Researcher: The binder covers a mostly helical surface, and the nearby N-terminus, of a BolA family transcriptional regulator from Rhodospirillales.

The target is MPQSRSERMHACLNTCFSPRLMEVVDESALHAGHAGMRESGATGETHYAMMVVSEDFCGTSRVQRSRMVHDALEPEFRRGLHALSLSLRTPEEHALREKAV

The starting antibody Fv is VH: EVQLVESGAEVKKPGASVKVSCKASGYIVHPGKVTWVRQAPGQGLEWMGWILPNSGATNYAQRLQGRVTMTTDTSTSTAYMELRSLRSDDTAVYYCARKTLIEIGGNYVEGPPWGQGTLVTVSS VL: DIQMTQSPSSLSASVGDRVTITCRASQSISNQLNWYQQKPGKAPKLLISAASSLQSGVPSRFSGSGSGTDFTLTISSLQPDDFATYYCQQEYSSQRTFGQGTKLEIK

This is the structural model for those sequences.
């Protein structure tokens, strides 16, 4: 069976970060009517919201984490991934945010 | 088919450095994190650290901080671990472990995870 | 560092026996524990990740359980091929550590 982009992205992120938590949500339908998307012909698997919680982000800045994730998913950008909305935390950071809510 | 091949055994004197290589043969769609683990003769496994090949991000075991450098050459699919200021208790087999992804029919599949090990002997 | 203590350090068992190896962490590591098998002269092989997730190609007689500080690797019916040393490893901390190992000898 063909893997979805979400399944391929899960595999890439698991090999790089061994996430404690990971959520990958295809938001392409929210952008399907966007003029750029219609002109390109892309209708699915293009826009994702992702939350990744990994101890391997310890000691890194938000900019560094974003670069690490984009580098890990470079093959998917070559295959039509257009945009990511990212929430990248250590487990400690994630726990603190959950208590503050 | 992908194989992880490490460089050959080395004999070093105290104070020298060693650089072990780990090459992935075959086509890799995603190289993944490269982890280095060593094992002294008759002893258990010791985690040394990891490198992310594409970004160059590293994390080293605290005991080795300052003596170890991990690098990659993505054009040759090769990872390197250099250990400096060698001591006799650095005598060990050095393994690379990779969560490599290969592509089969458009799908990502896990490749072989470990090299065969490199014996480094440090003696006066 | 989080210390990982395995019990027993070694054991002998017969083919067909149920074998249990334990691993205790010095602090809670949630389910962030891996089990590795290593045969003489060979690289380690990952058997179980996240305390209980069996890796592809690993025989179903292997299982893992536990959370927090206490973890168990079980071999339900020991086979001759299972002669090896077994290691637990935590991935909870960025400073990964292995247990000292458990040598399993087949009678």
């Amino acid at each position: 069976m063909p893997q979805s982009r979400s399944e391929r992205m899960h595999a890439c992120l698991n090999t790089c970060f061994s996430p404690r938590l990971m959520e990958v949500v295809d938001e392409s339908a929210l952008h399907a009517g966007h003029a750029g998307m219609r002109e390109s012909g892309a209708t699915g698997e293009t826009h994702y919201a992702m939350m990744v919680v990994s101890e391997d982000f310890c000691g890194t800045s938000r900019v560094q984490r974003s670069r690490m994730v984009h580098d890990a998913l470079e093959p998917e950008f070559r295959r039509g991934l257009h945009a990511l909305s990212l929430s990248l935390r250590t487990p400690e950071e994630h726990a603190l945010r959950e208590k503050a809510v | 088919e992908v194989q992880l091949v490490e460089s050959g055994a080395e004999v070093k004197k105290p104070g020298a450095s060693v650089k072990v290589s780990c090459k992935a043969s075959g086509y890799i769609v995603h190289p993944g994190k490269v982890t280095w683990v060593r094992q002294a003769p008759g002893q258990g496994l010791e985690w040394m650290g990891w490198i992310l090949p594409n970004s160059g991000a590293t994390n080293y075991a605290q005991r080795l901080q300052g003596r170890v450098t991990m690098t990659t050459d993505t054009s040759t699919s090769t990872a390197y671990m250099e250990l400096r200021s060698l001591r006799s208790d650095d005598t060990a087999v050095y393994y690379c472990a990779r969560k490599t992804l290969i592509e089969i029919g458009g799908n990502y599949v896990e490749g072989p995870p470990w090299g065969q090990g490199t014996l480094v002997t440090v003696s006066s | 560092d989080i210390q990982m203590t395995q019990s027993p350090s070694s054991l002998s068992a017969s083919v067909g026996d149920r074998v249990t190896i334990t691993c205790r962490a010095s602090q809670s590591i949630s389910n962030q524990l891996n089990w590795y098998q290593q045969k003489p002269g060979k690289a380690p092989k990952l058997l179980i990740s996240a305390a209980s997730s069996l890796q592809s190609g690993v025989p179903s007689r292997f299982s893992g359980s536990g959370s927090g500080t206490d973890f168990t690797l079980t071999i339900s019916s020991l086979q001759p091929d299972d002669f090896a040393t077994y290691y637990c490893q935590q991935e909870y901390s960025s400073q990964r550590t292995f247990g000292q190992g458990t040598k399993l000898e087949i009678k």

Modeller: Every structure and binding effect here is a model's prediction, with no assay behind it. Numbering is sequential along each chain. HC and LC mark the binder's heavy and light chains, and unprefixed residues are the target's.

Researcher: HC Asn107 lies against Pro2 and Gln3 and hydrogen-bonds to the Met1 and Gln3 backbone. Is HC N107Y a stronger binder?

Modeller: No, it is predicted to be weaker. Tyrosine touches all three residues but loses those hydrogen bonds, which probably secure the loop. HC Gly106 also loses its bond to Arg79.

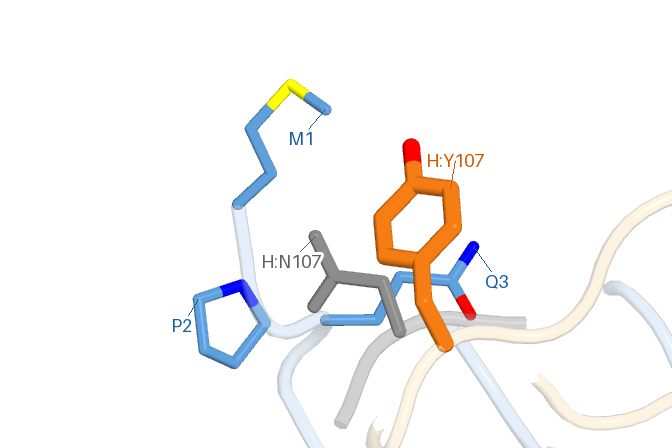
HC N107Y, old side chain gray and new orange, with the target's Met1, Pro2 and Gln3 in blue. In every panel, a dashed line is a polar contact in that particular model; the discussion ignores those that don't recur across predictions.

Researcher: HC Leu101 rests on Ala11, Cys12 and Thr15. Where does HC L101E stand against the incumbent, the best design so far?

Modeller: Far behind in predicted binding. No reliable pose emerges, but a charge plausibly suits this largely nonpolar patch poorly.

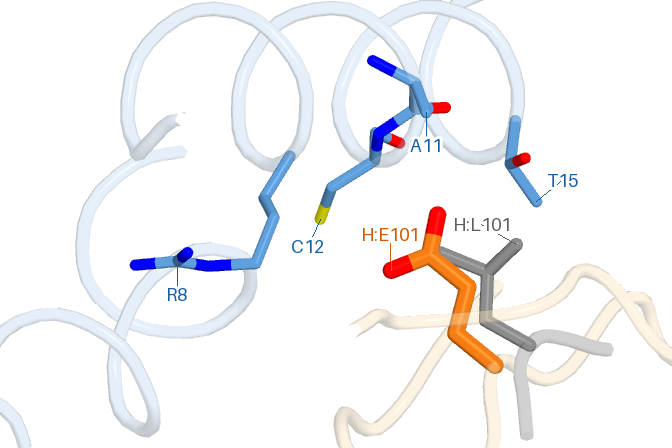
HC L101E with Arg8, Ala11, Cys12 and Thr15.

Researcher: What is the expected outcome of HC L101Q, at the same patch?

Modeller: Likely impaired binding. The pose shifts, and glutamine meets Cys16 instead. Even a neutral polar group seems a poor replacement for leucine.

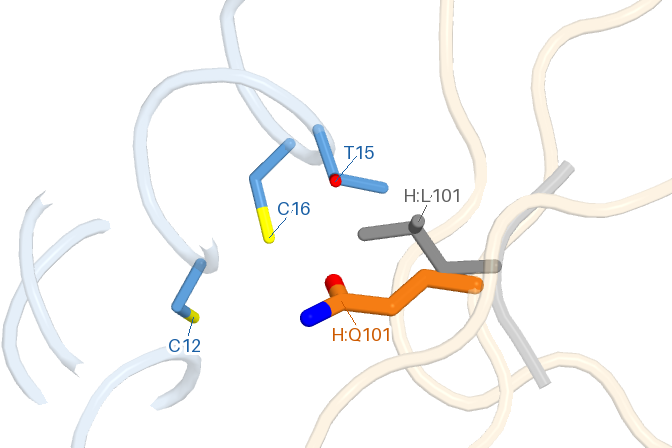
HC L101Q with Cys12, Thr15 and Cys16, the old binder overlaid on the new pose.

Researcher: HC Gly32 grazes Thr15 and Cys16. Does HC G32H weaken binding?

Modeller: Yes, as modelled. Histidine presses against both, but HC Leu52 leaves Cys16 and Phe17, and HC His30 loses its bond to Ala72. The added bulk may displace its neighbours.

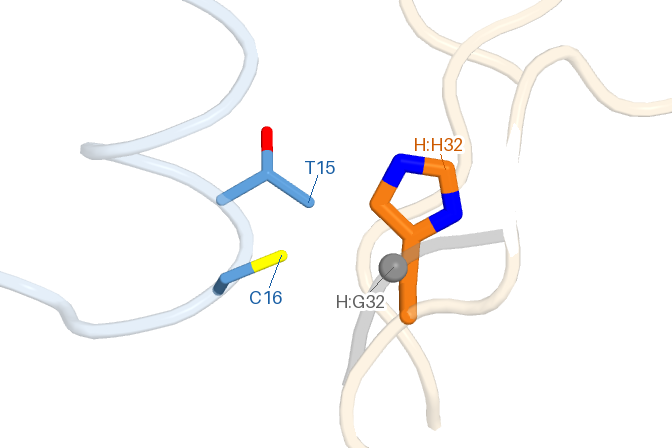
HC G32H with Thr15 and Cys16.

Researcher: HC Leu52 contacts Cys16 and Phe17. What is the impact of HC L52M?

Modeller: Predicted strength is essentially unaffected, so leucine stays. Methionine keeps Phe17 and exchanges Cys16 for Met68, apparently an even hydrophobic trade.

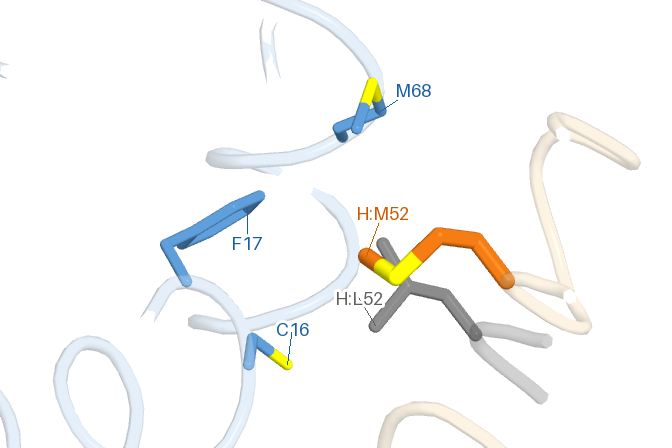
HC L52M with Cys16, Phe17 and Met68.

Researcher: HC N107L replaces the asparagine bonded to the target's N-terminal backbone. Is that variant stronger?

Modeller: No, it is computed to be weaker. Leucine touches only Gln3. Like tyrosine, it loses the backbone bonds and the neighbouring bond to Arg79, suggesting that the amide matters.

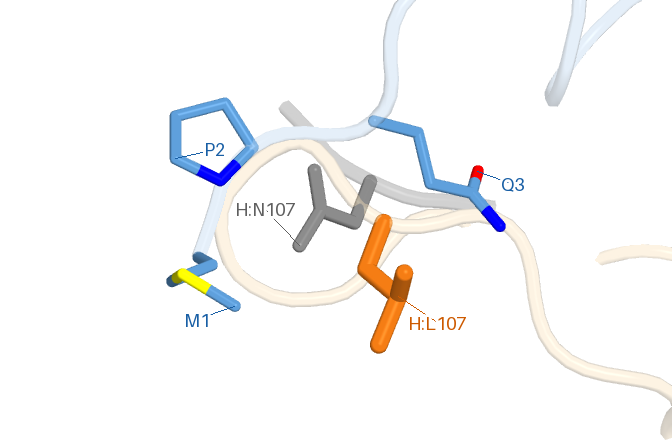
HC N107L with Met1, Pro2 and Gln3.

Researcher: HC L101Y puts a ring where leucine meets Ala11, Cys12 and Thr15. Where does it stand?

Modeller: Behind the incumbent, by prediction. Tyrosine reaches Cys12, Thr15 and Cys16, but the pose shifts and HC Trp50 leaves Asp56. Taken together, the substitutions here suggest a patch suited to a medium-sized aliphatic side chain.

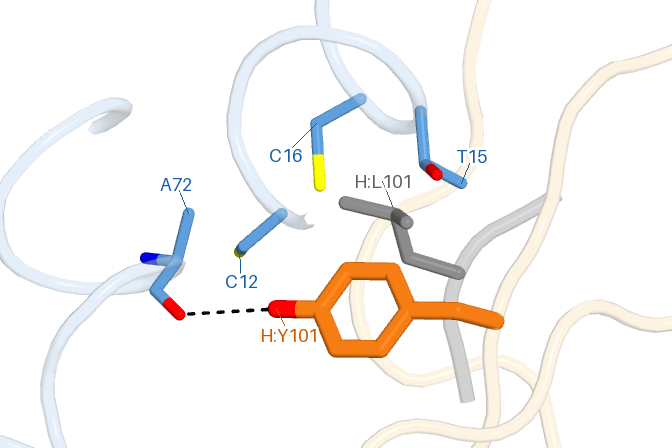
HC L101Y with Cys12, Thr15, Cys16 and Ala72, the old binder overlaid on the new pose.

Researcher: HC Pro112, in CDR-H3, has no lasting contact with the target. What is expected of HC P112F?

Modeller: Likely much improved binding, and it becomes the incumbent. Phenylalanine also stays off the target, while HC Tyr108 gains Ala11 and HC His30 loses its Cys12 contact and Ala72 bond. These changes hardly explain so large a gain, though the loop may be better supported.

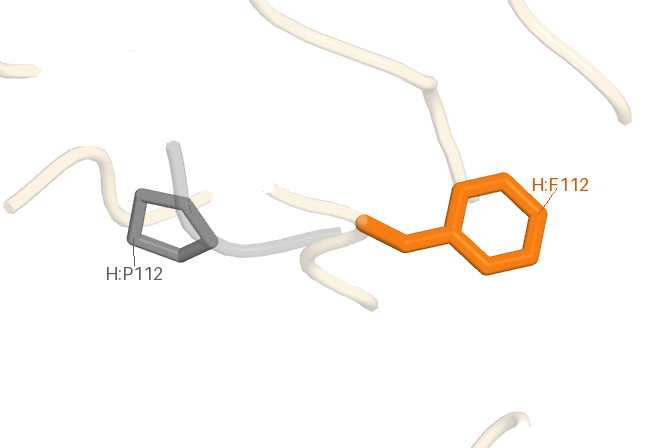
HC P112F, the old binder overlaid on the new pose, with no target residue near enough to draw.

Researcher: On that background, HC Thr100 brushes Thr15. Does HC T100Q make a weaker binder?

Modeller: It is predicted to be stronger, in fact, and is carried forward. Glutamine still only brushes Thr15. HC Ser55 gains Asp71, while HC Val29 eases off Pro75 and HC Gly106 loses its Arg79 bond, so the contacts offer no clear cause.

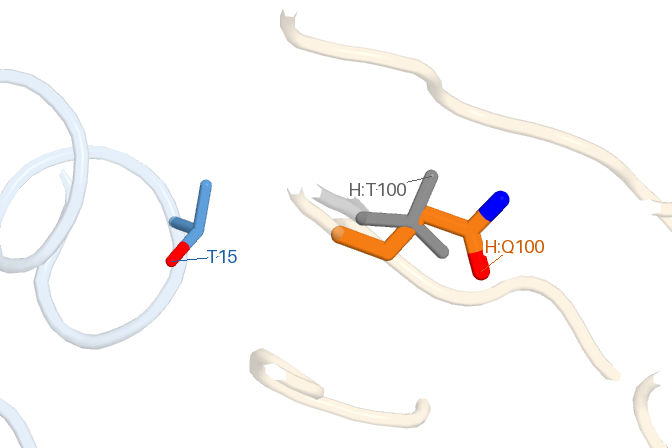
HC T100Q with Thr15.

Researcher: LC Arg96 forms a salt bridge with Asp56. How does LC R96K affect binding?

Modeller: Computed strength is about the same, and arginine stays. Lysine keeps the bridge, so either positive side chain seems to serve.

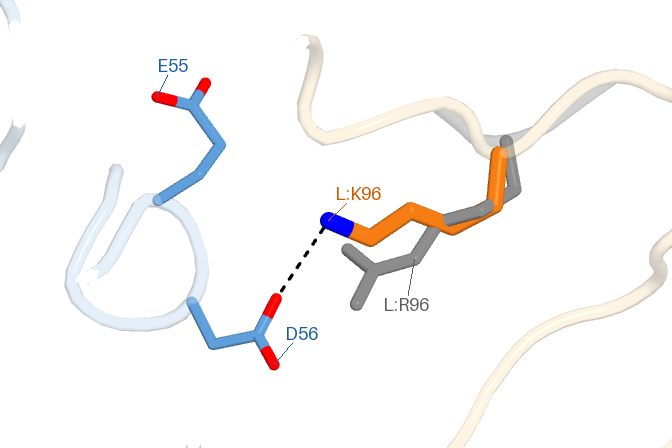
LC R96K with Glu55 and Asp56.

Researcher: LC Tyr92 leans on Arg20 and hydrogen-bonds to it through its own backbone. Is LC Y92K stronger?

Modeller: No, it is expected to bind about as well, and is not kept. The backbone bond survives without the packing, suggesting that the ring adds little.

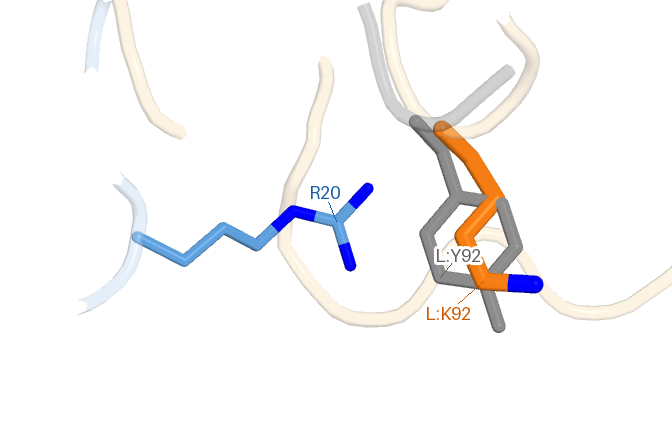
LC Y92K with Arg20.

Researcher: HC His30 starts out touching Cys12 and Ala72, with a bond to the latter's backbone. Where does HC H30R stand?

Modeller: Level with the incumbent in the predictions, so histidine remains. Arginine touches Cys16, Ala72 and Pro75 and bonds to the Asp71 and Ala72 backbone. Losses elsewhere, including HC Trp50 against Asp56, may offset this.

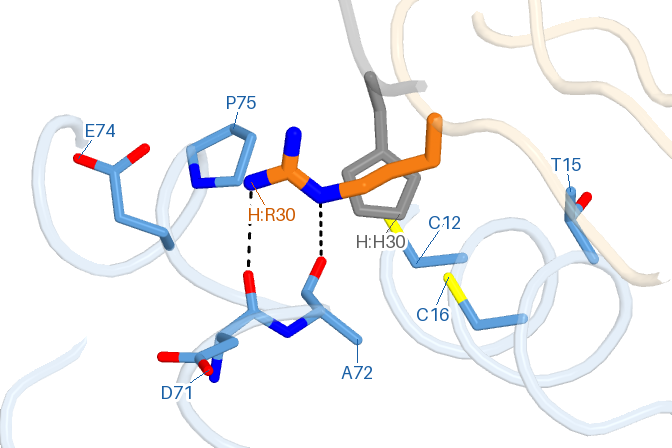
HC H30R with nearby residues including Cys12, Cys16, Asp71, Ala72 and Pro75.

Researcher: LC Ser93 only skims Glu55. What outcome is expected for LC S93G?

Modeller: Likely impaired binding. Glycine skims Glu55 too, but HC Leu52 loses Phe17, and HC Ser55 loses Met68 and Asp71. A more flexible loop might unsettle the fit, though the link is indirect.

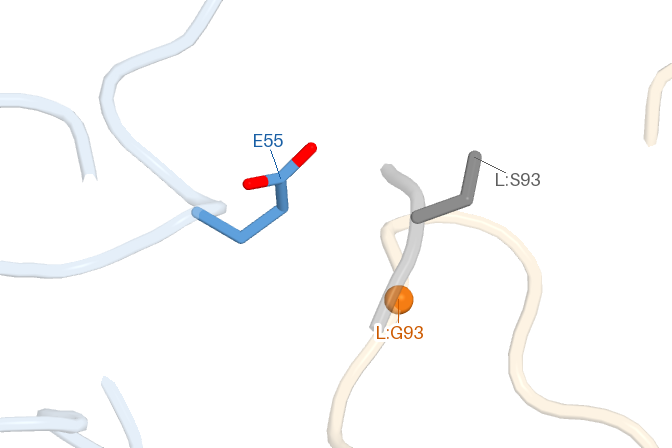
LC S93G with Glu55.

Researcher: HC Val29 now has only marginal contact with Pro75. Does HC V29R weaken binding?

Modeller: Yes, the prediction is a weaker binder. Arginine gets no better hold on Pro75, and contacts rearrange elsewhere. HC Ser55 again leaves Met68 and Asp71, which may contribute.

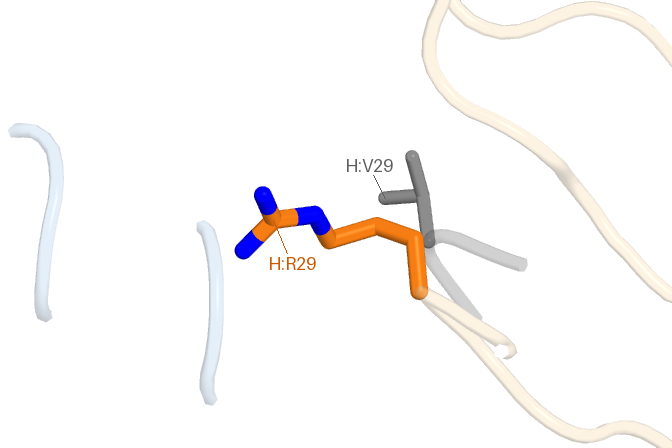
HC V29R, with no target residue near enough to draw.

Researcher: LC Ser94 sits against Glu55 and makes a backbone hydrogen bond to it. What is the impact of LC S94R?

Modeller: Modelled binding strength decreases. Arginine touches Glu55 and Cys58 but loses the bond and forms no salt bridge, while HC Ala57 leaves Met68. Its size probably outweighs any benefit from the opposite charge.

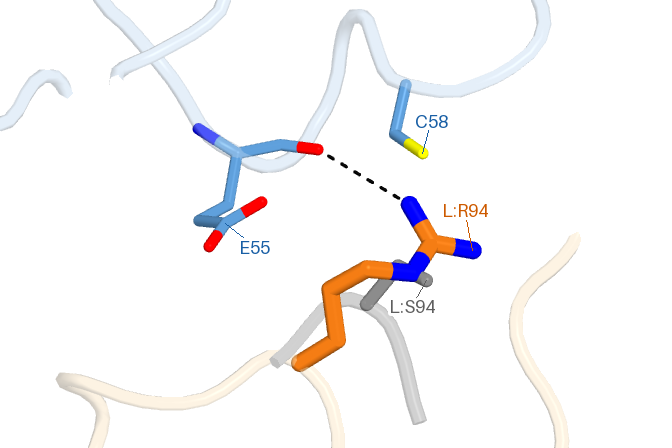
LC S94R with Glu55 and Cys58.

Researcher: HC Pro53, in CDR-H2, makes no consistent target contact. Does the step to HC P53T give a stronger binder?

Modeller: Yes, stronger by prediction, and it becomes the incumbent. Threonine does not engage the target either, but HC Pro31 gains Ala72 and HC Gly106 regains Arg79. HC Lys33 bonds to the backbone of Cys16 instead of Thr15, and HC Leu101 loses Thr15. Replacing proline may let the loops settle differently.

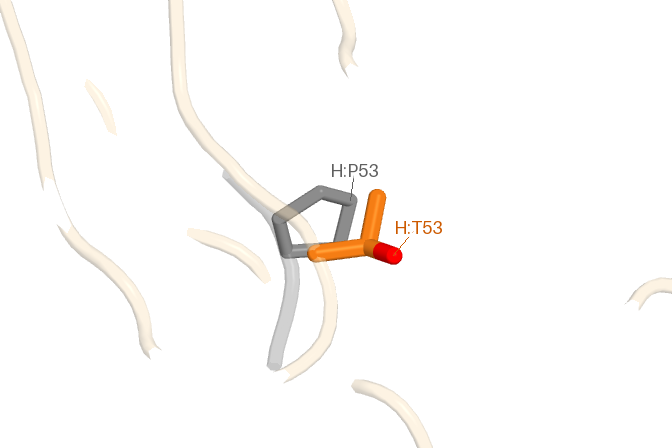
HC P53T, with no target residue near enough to draw.

Researcher: HC Asn54 touches Asp71 and bonds to its backbone. Where does HC N54K stand?

Modeller: Level with the incumbent in computed binding, so asparagine stays. Lysine still touches Asp71 and swaps the hydrogen bond for a salt bridge with Glu74, seemingly of similar worth.

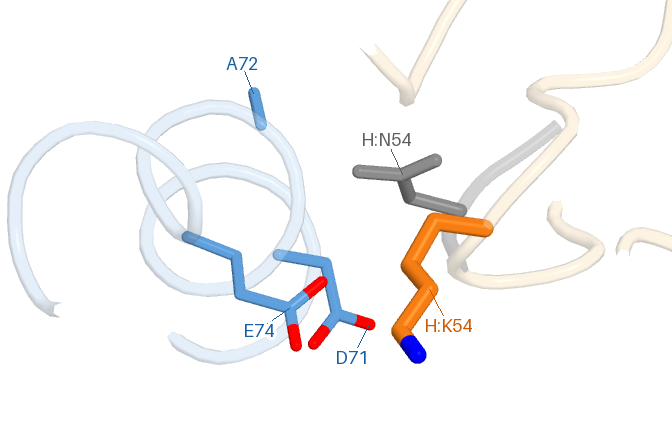
HC N54K with Asp71, Ala72 and Glu74.

Researcher: HC Glu110 lightly touches Ala11, Asn14 and Thr15. What is expected of HC E110D?

Modeller: Likely comparable binding, leaving the incumbent in place. The shorter aspartate holds no regular contact, so those touches probably matter little.

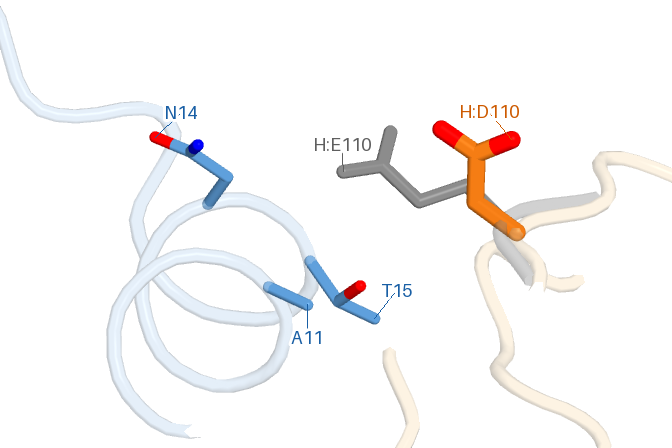
HC E110D with Ala11, Asn14 and Thr15.

Researcher: Which design is best overall?

Modeller: HC P53T/T100Q/P112F, which is predicted to bind far better than the start, with a confidently modelled interface.

Its sequence is VH: EVQLVESGAEVKKPGASVKVSCKASGYIVHPGKVTWVRQAPGQGLEWMGWILTNSGATNYAQRLQGRVTMTTDTSTSTAYMELRSLRSDDTAVYYCARKQLIEIGGNYVEGFPWGQGTLVTVSS VL: DIQMTQSPSSLSASVGDRVTITCRASQSISNQLNWYQQKPGKAPKLLISAASSLQSGVPSRFSGSGSGTDFTLTISSLQPDDFATYYCQQEYSSQRTFGQGTKLEIK

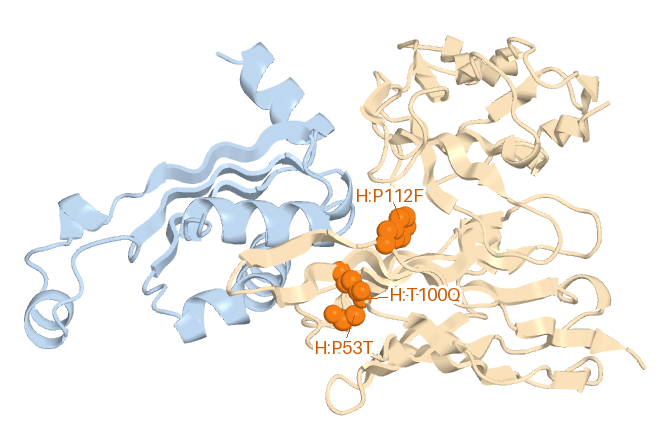
The final complex, target pale blue and binder pale orange, with the HC P53T/T100Q/P112F side chains as orange spheres.

Researcher: What does this target want from a binder?

Modeller: The predictions favor aliphatic HC Leu101 on Ala11 and Cys12, the HC Asn107 amide on the N-terminal backbone, and small LC Ser94 beside Glu55. They accept leucine or methionine at HC position 52 against Phe17, and arginine or lysine at LC position 96 opposite Asp56. HC Tyr108 and the salt bridges from HC Lys33 to Asp56 and HC Glu103 to Arg79 also carry the modelled interface, though no step tests them.

The predicted gains come from HC Thr53, HC Gln100 and HC Phe112, loop residues with little or no target contact. The substitutions to avoid, on the same evidence, are acidic, polar or aromatic ones at HC Leu101, hydrophobic ones at HC Asn107, added bulk at HC Gly32, arginine at HC Val29 or LC Ser94, and glycine at LC Ser93.